User: The target is pyridoxine 5'-phosphate synthase.

Target sequence: MSDICAQLKDSNIVVSLFIDAHKSQIDAAKACGAPVIELHTGHYADTTGEVQKAEFERIKTMATYAHSLGLQVNAGHGLTMENTTEIAKLPEIVELNIGHSIIARAVFVGLAQATQEMKNLLTEARL

Starting binder: SKRAALRLAREIVRELSALDSDATVEVVVEPGMVEVEVTFPLGDPRGRLRLRVTIPIPYDPRDQ

A model of the two together, with the target as the first chain:
Amino acid sequence: MSDICAQLKDSNIVVSLFIDAHKSQIDAAKACGAPVIELHTGHYADTTGEVQKAEFERIKTMATYAHSLGLQVNAGHGLTMENTTEIAKLPEIVELNIGHSIIARAVFVGLAQATQEMKNLLTEARL
Amino acid sequence: SKRAALRLAREIVRELSALDSDATVEVVVEPGMVEVEVTFPLGDPRGRLRLRVTIPIPYDPRDQ
Repeated sequence: MSDICAQLKDSNIVVSLFIDAHKSQIDAAKACGAPVIELHTGHYADTTGEVQKAEFERIKTMATYAHSLGLQVNAGHGLTMENTTEIAKLPEIVELNIGHSIIARAVFVGLAQATQEMKNLLTEARL
Repeated sequence: SKRAALRLAREIVRELSALDSDATVEVVVEPGMVEVEVTFPLGDPRGRLRLRVTIPIPYDPRDQ
């Protein structure tokens, strides 16, 4: 893993590792020299109630941890208009990768409107 | 077809770029797909929204 990260860095490619929000995976990403991580939000997005609350708290705690190591923290996978706001409020998260829910909404309202709706939601969450 | 996928990619870029003059766009053409990635700044320090759209290029014997 470290050799691959070094090779990509030599080519001016910014490496971003898509990982679960677990300390061991964040530690491994730091050790291999990746400057950016993306925390997988799929379990958060696929659950509700107490399980979702637990997944949110894990993502929150691990975002703070990764930031303390100097990593840029992104998040994505499964985020929708119904579940994105709480993730977007986490100040350590720099970039949100959202695709499928915007495209699904676009079927009904058009791509420009669907995109603007998510932009507005994120802007409000990050005030 | 690849030509149709590229035309759709250009239209998506036009639509999304019109939303925000500060948006950045990356288009990647790979075997079997065109990927359009648009990143919208939300204002410092609010971060960014990245939207990734993948357009499949279906196999077509006539594209040989």

Reply: Every structure and effect on binding described here is computed, not measured.

User: What does threonine in place of the binder's Leu16 do?

Reply: Predicted affinity is essentially unchanged, so leucine stays. From the binder's helix, leucine touches the target's Leu111 and Thr115. The shorter threonine reaches only Leu111, though new contacts elsewhere may compensate.

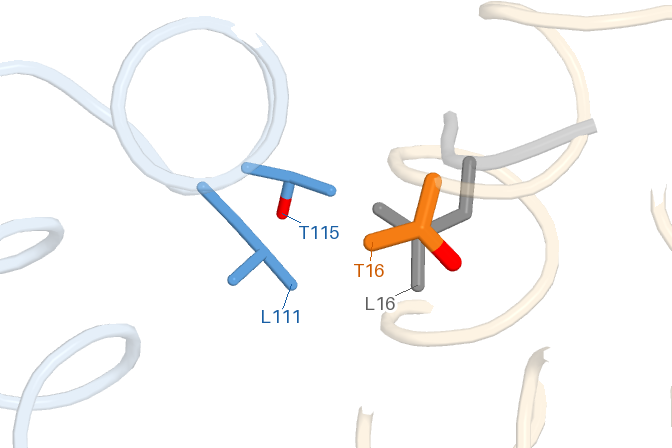
Threonine (orange) in place of Leu16 (gray), with target Leu111 and Thr115 (blue). The close-ups each come from a single predicted structure, whose polar contacts are dashed; the discussion ignores those that don't recur across predictions.

User: And threonine in place of Ser17?

Reply: It scores about the same and is not kept. Neither side chain at this helix position makes lasting contact with the target.

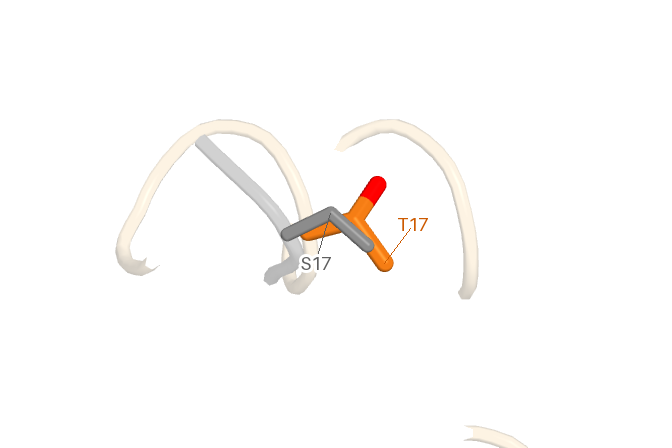
Threonine in place of Ser17.

User: What about lysine in place of Leu16, glycine of Pro45, leucine of Arg46 and isoleucine of Leu49?

Reply: Predicted affinity is lower, and the candidate cannot be placed reliably. In the binder's third strand, Leu49 originally nestles against target Ile98, Met118, Lys119 and Leu122, while Arg46 meets target Arg126. Disturbing either could contribute.

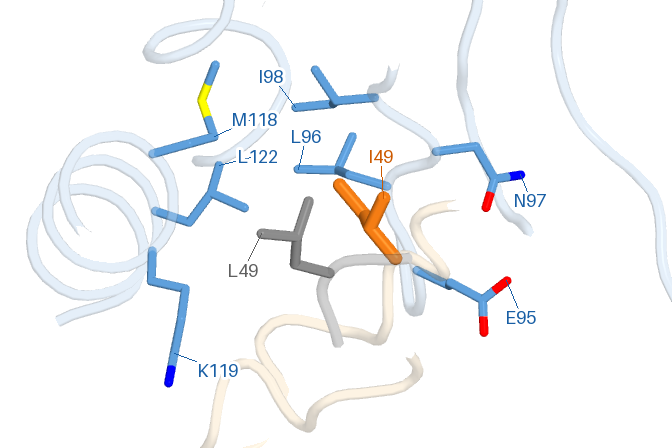
Isoleucine in place of Leu49, overlaid on the earlier pose near target Ile98, Met118 and Leu122.

User: Methionine in place of Ile12, phenylalanine of Glu15, lysine of Arg48 and tyrosine of Arg50?

Reply: This is predicted to weaken binding, and the pose is uncertain. Both original arginines form salt bridges with target Glu95. Tyrosine lacks the necessary charge, one possible cause.

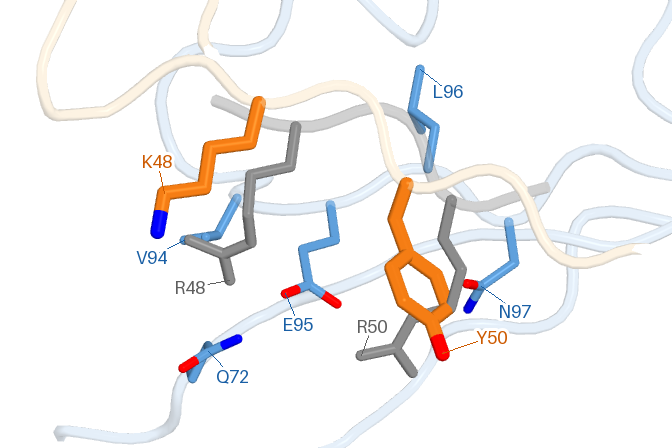
Tyrosine in place of Arg50 and lysine of Arg48, near target Glu95 and Asn97.

User: Leucine in place of Gly47?

Reply: That brings a predicted gain and becomes the best design so far. Glycine, in the third strand, only grazes the target, whereas leucine rests against its Val94, Leu96, Leu122 and Arg126, probably burying a largely hydrophobic patch. Binder Asp44 also gains a salt bridge to target Arg126.

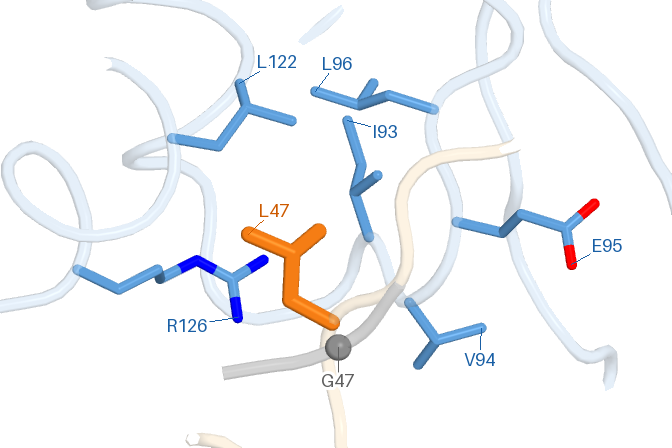
Leucine in place of Gly47, among target Val94, Leu96, Leu122 and Arg126.

User: On that design, arginine in place of both Glu11 and Glu26, leucine of Pro45 and proline of Arg52?

Reply: Predicted affinity is higher, and all four carry forward. Unlike proline, Leu45 lies against target residues 93 to 96, Leu122 and Arg126. The pose shifts: binder Arg46 takes over from Arg48 in pairing with the backbone of target Val94, and forms a salt bridge to target Glu95. The other new residues make no lasting contact, but no substitution can be credited alone.

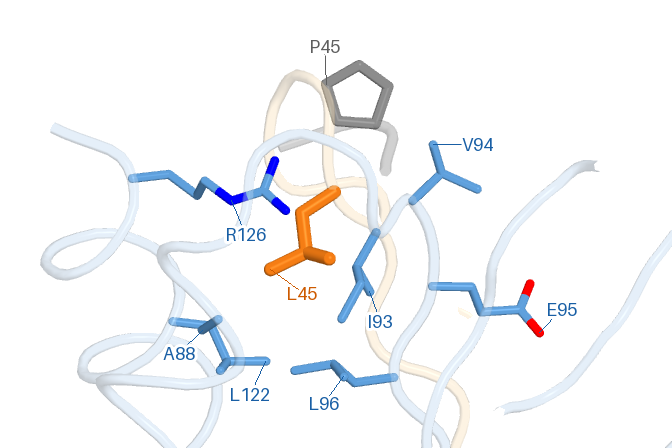
Leucine in place of Pro45 near target Val94, Leu96 and Leu122, with the old binder overlaid on the new pose.

User: Aspartate in place of Glu15, arginine of Leu16 and glutamate of Arg48?

Reply: The predicted loss is large, leaving no dependable pose. Arg48 pairs with target Glu95, which glutamate would likely repel. Arginine at binder position 16 would also bring charge beside the target's nonpolar Leu111.

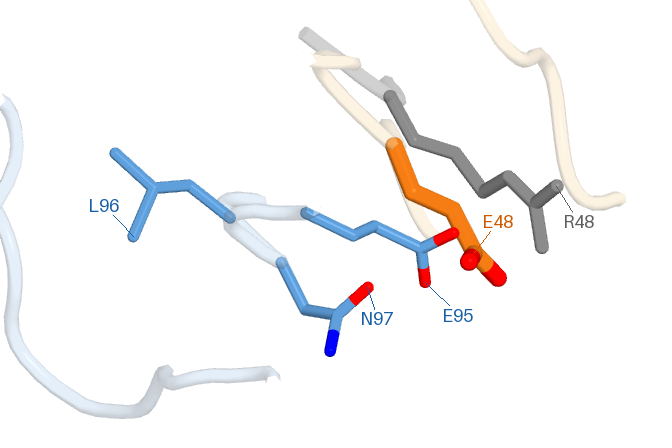
Glutamate in place of Arg48, beside target Glu95, Leu96 and Asn97.

User: Glycine in place of Asp44?

Reply: Predicted affinity holds steady, and aspartate stays. This loop position trades its salt bridge with target Arg126 for a backbone hydrogen bond, suggesting the charge is dispensable.

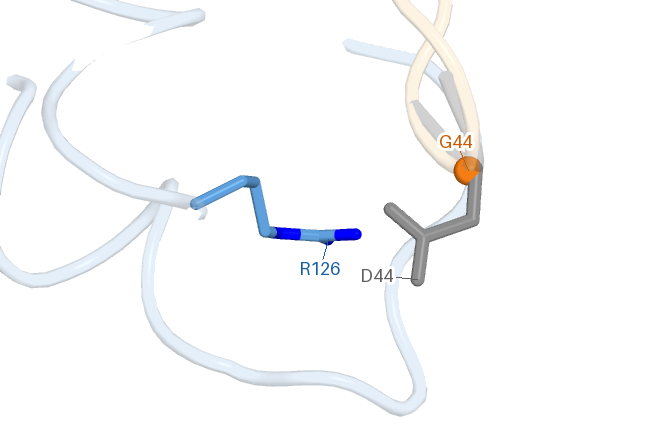
Glycine in place of Asp44, beside target Arg126.

User: Valine in place of Glu15, threonine of Leu19, serine of Asp44 and tryptophan of Leu47?

Reply: The candidate scores below the best design so far. Tryptophan keeps Leu47's contacts with target Ile98, Met118 and Leu122 and adds others. However, Thr19 loses target Thr115 and Lys119, and Ser44 replaces the salt bridge with hydrogen bonds. Those losses may outweigh the extra packing, or tryptophan may fit poorly.

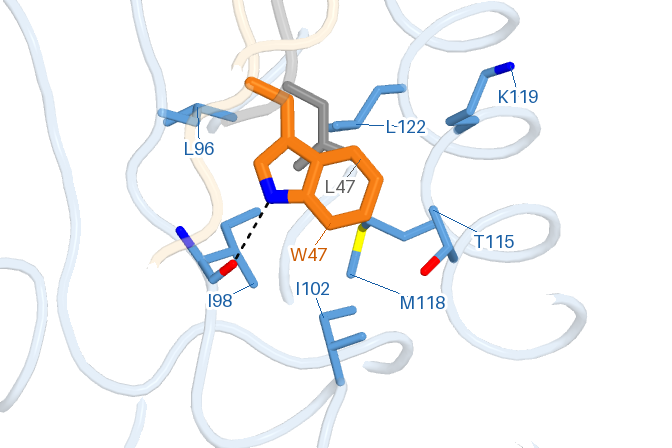
Tryptophan in place of Leu47, among target Ile98, Ile102, Met118 and Leu122.

User: Valine in place of Thr39?

Reply: Predicted binding hardly moves, so threonine remains. Neither residue at this second-strand position steadily engages the target.

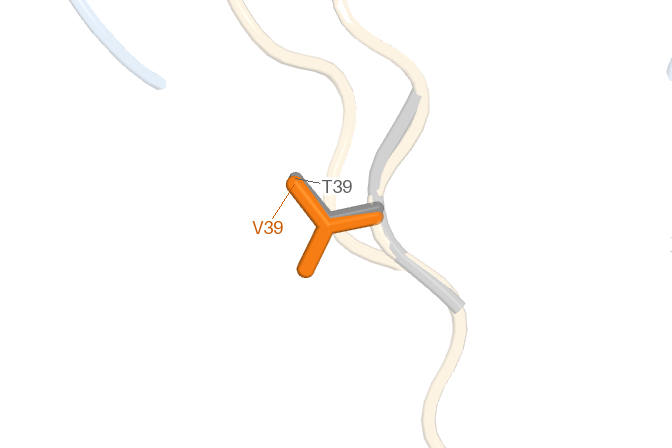
Valine in place of Thr39.

User: Methionine in place of both Glu15 and Leu45, tryptophan of Phe40 and phenylalanine of Arg50?

Reply: Predicted affinity is much lower. Met45 covers less of the target than leucine, losing its Ile93, Glu95 and Leu122. Trp40 retains target Thr115 and Lys119, but the binder's helix loses contacts with target Leu111 and Thr115, perhaps displaced by the larger ring.

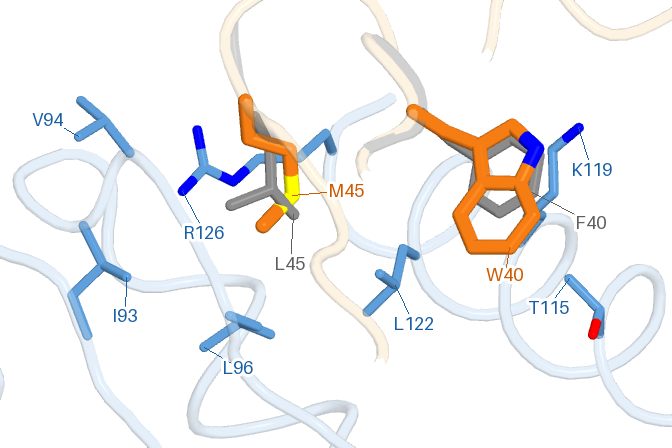
Methionine in place of Leu45 and tryptophan of Phe40, near target Leu96, Thr115 and Lys119.

User: Lysine in place of Leu19, histidine of Leu47 and serine of Arg48?

Reply: Together they are predicted to weaken binding greatly, and no trustworthy pose emerges. Polar residues replace leucines that cover target Ala112, Ile98 and Met118, and serine cannot form a salt bridge with target Glu95. Each change could hurt.

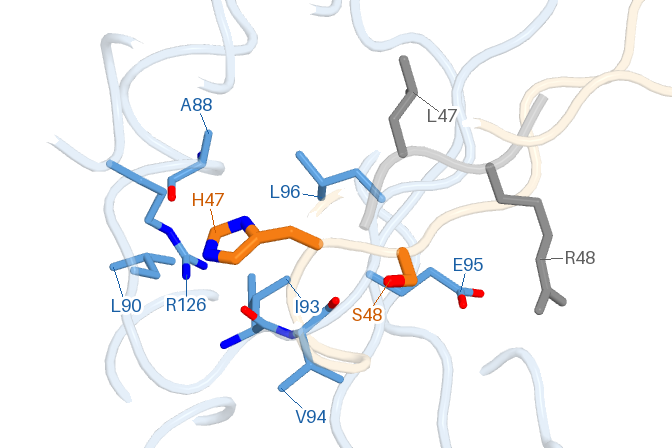
Serine in place of Arg48 and histidine of Leu47, overlaid on the earlier pose near target Val94, Glu95 and Leu96.

User: Tryptophan in place of Glu15, glutamine of Leu16, asparagine of Arg46 and valine of Leu51?

Reply: This scores far below the best design so far. Trp15 gains packing, but binder positions 12, 16 and 51 all loosen from target Leu111, a plausible cause. Asn46 keeps the backbone pairing while losing the salt bridge to target Glu95.

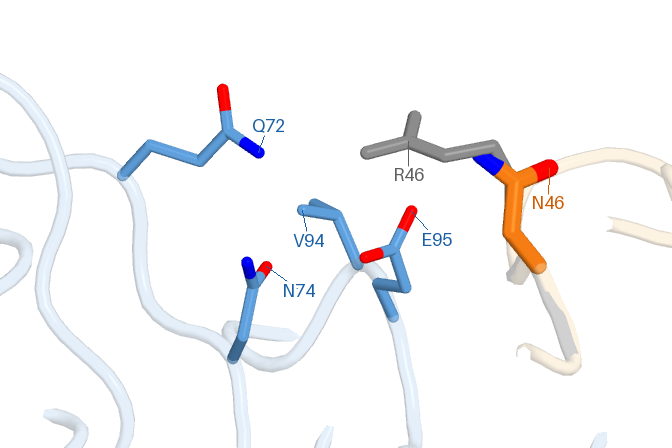
Asparagine in place of Arg46, near target Val94 and Glu95.

User: Leucine in place of Lys2, proline of Leu45 and asparagine of Arg46?

Reply: Predicted affinity is about level, and none is kept. Position 2 has no steady contact either way, Pro45 loses leucine's packing, and Asn46 leaves the target's strand for its Arg126. The pose shifts, returning binder Leu47 to target Val94 and Leu96, which may compensate.

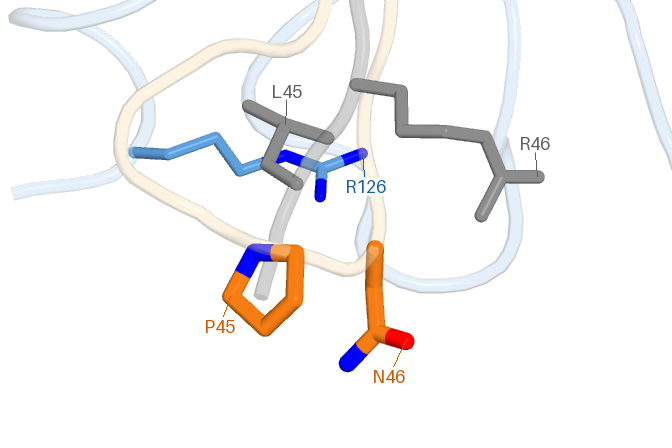
Proline in place of Leu45 and asparagine of Arg46 near target Arg126, with the old binder overlaid on the new pose.

User: Arginine in place of Leu8, isoleucine of Leu51 and asparagine of Pro58?

Reply: These are predicted to strengthen binding, and all three are kept. Ile51, in the third strand, touches target Ile103 and Leu111 just as leucine does, while positions 8 and 58 stay off the interface. Binder Glu15 gains packing and a hydrogen bond with target Ala112, but the contacts do not clearly explain the gain.

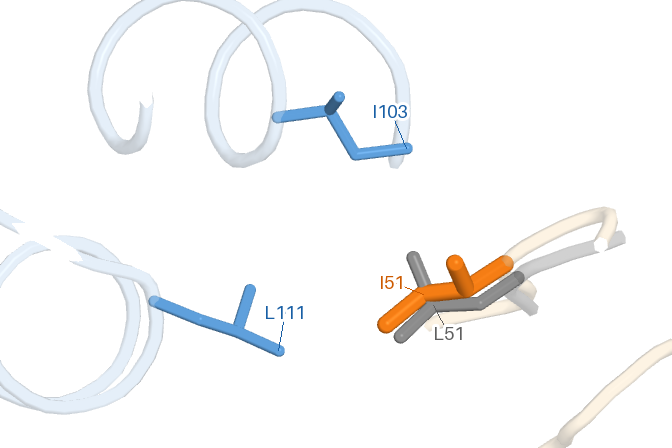
Isoleucine in place of Leu51, beside target Ile103 and Leu111.

User: Phenylalanine in place of both Leu16 and Asp44, methionine of Leu42 and glutamate of Ile51?

Reply: A large predicted loss follows, with the binder's placement unresolved. Glutamate would put charge against target Ile103 and Leu111, which is likely costly. The other substitutions could disturb packing at target Thr115, Lys119 and Leu122, and remove the charge facing its Arg126.

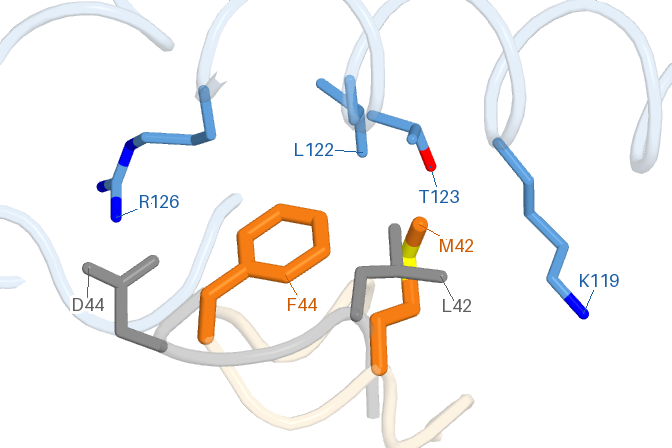
Methionine in place of Leu42 and phenylalanine of Asp44, near target Lys119, Leu122 and Arg126.

User: Isoleucine in place of Leu19, tryptophan of Phe40, tyrosine of Arg46 and glutamine of Arg48?

Reply: Predicted affinity is far lower. Packing and backbone pairing persist, but both salt bridges to target Glu95 vanish. That suggests charge matters here, although Ile19 or Trp40 may share responsibility.

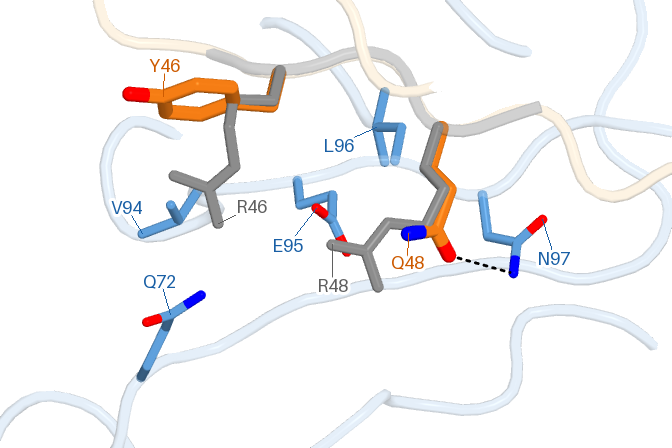
Glutamine in place of Arg48 and tyrosine of Arg46, near target Val94, Glu95 and Asn97.

User: Which design is best overall?

Reply: The one carrying Arg8, Arg11, Arg26, Leu45, Leu47, Ile51, Pro52 and Asn58. Its predicted affinity is far higher than the starting binder's, and its interface is confidently modelled.

Final binder: SKRAALRRARRIVRELSALDSDATVRVVVEPGMVEVEVTFPLGDLRLRLRIPVTIPINYDPRDQ

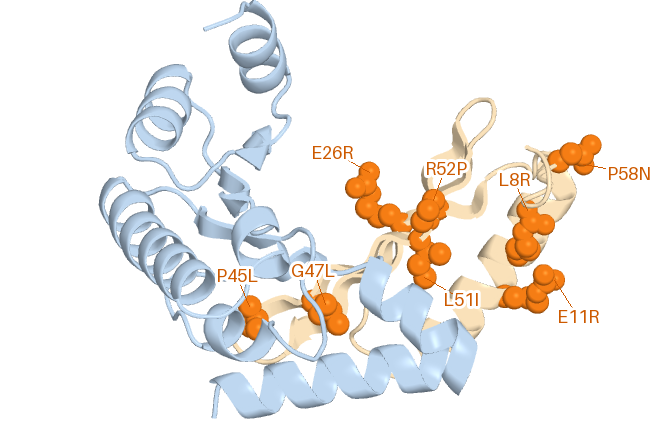
The final complex, with the target pale blue, the binder pale orange and substituted side chains as orange spheres.

User: What does this target want from a binder?

Reply: The predictions favor a strand that pairs with the backbone of target Val94, Leu96 and Ile98. On one face, binder Arg46 and Arg48 offer positive charge to target Glu95. On the other, aliphatic Leu45, Leu47, Leu49 and Ile51 cover hydrophobic surface. Only Leu47 gives a predicted gain in isolation, and a shifted pose tolerates losing Leu45 and Arg46.

Alongside, the binder's nonpolar Ile12, Leu16, Leu19, Phe40 and Leu42 cover the target helix from Leu111 to Leu122. Binder Asp20 and Asp44 pair with target Lys119 and Arg126, though Asp44 appears replaceable.

The predictions argue against putting charge at hydrophobic contacts, removing the positive charges facing target Glu95, or using tryptophan at binder positions 40 and 47. Each caution rests on combined substitutions, so individual costs remain uncertain.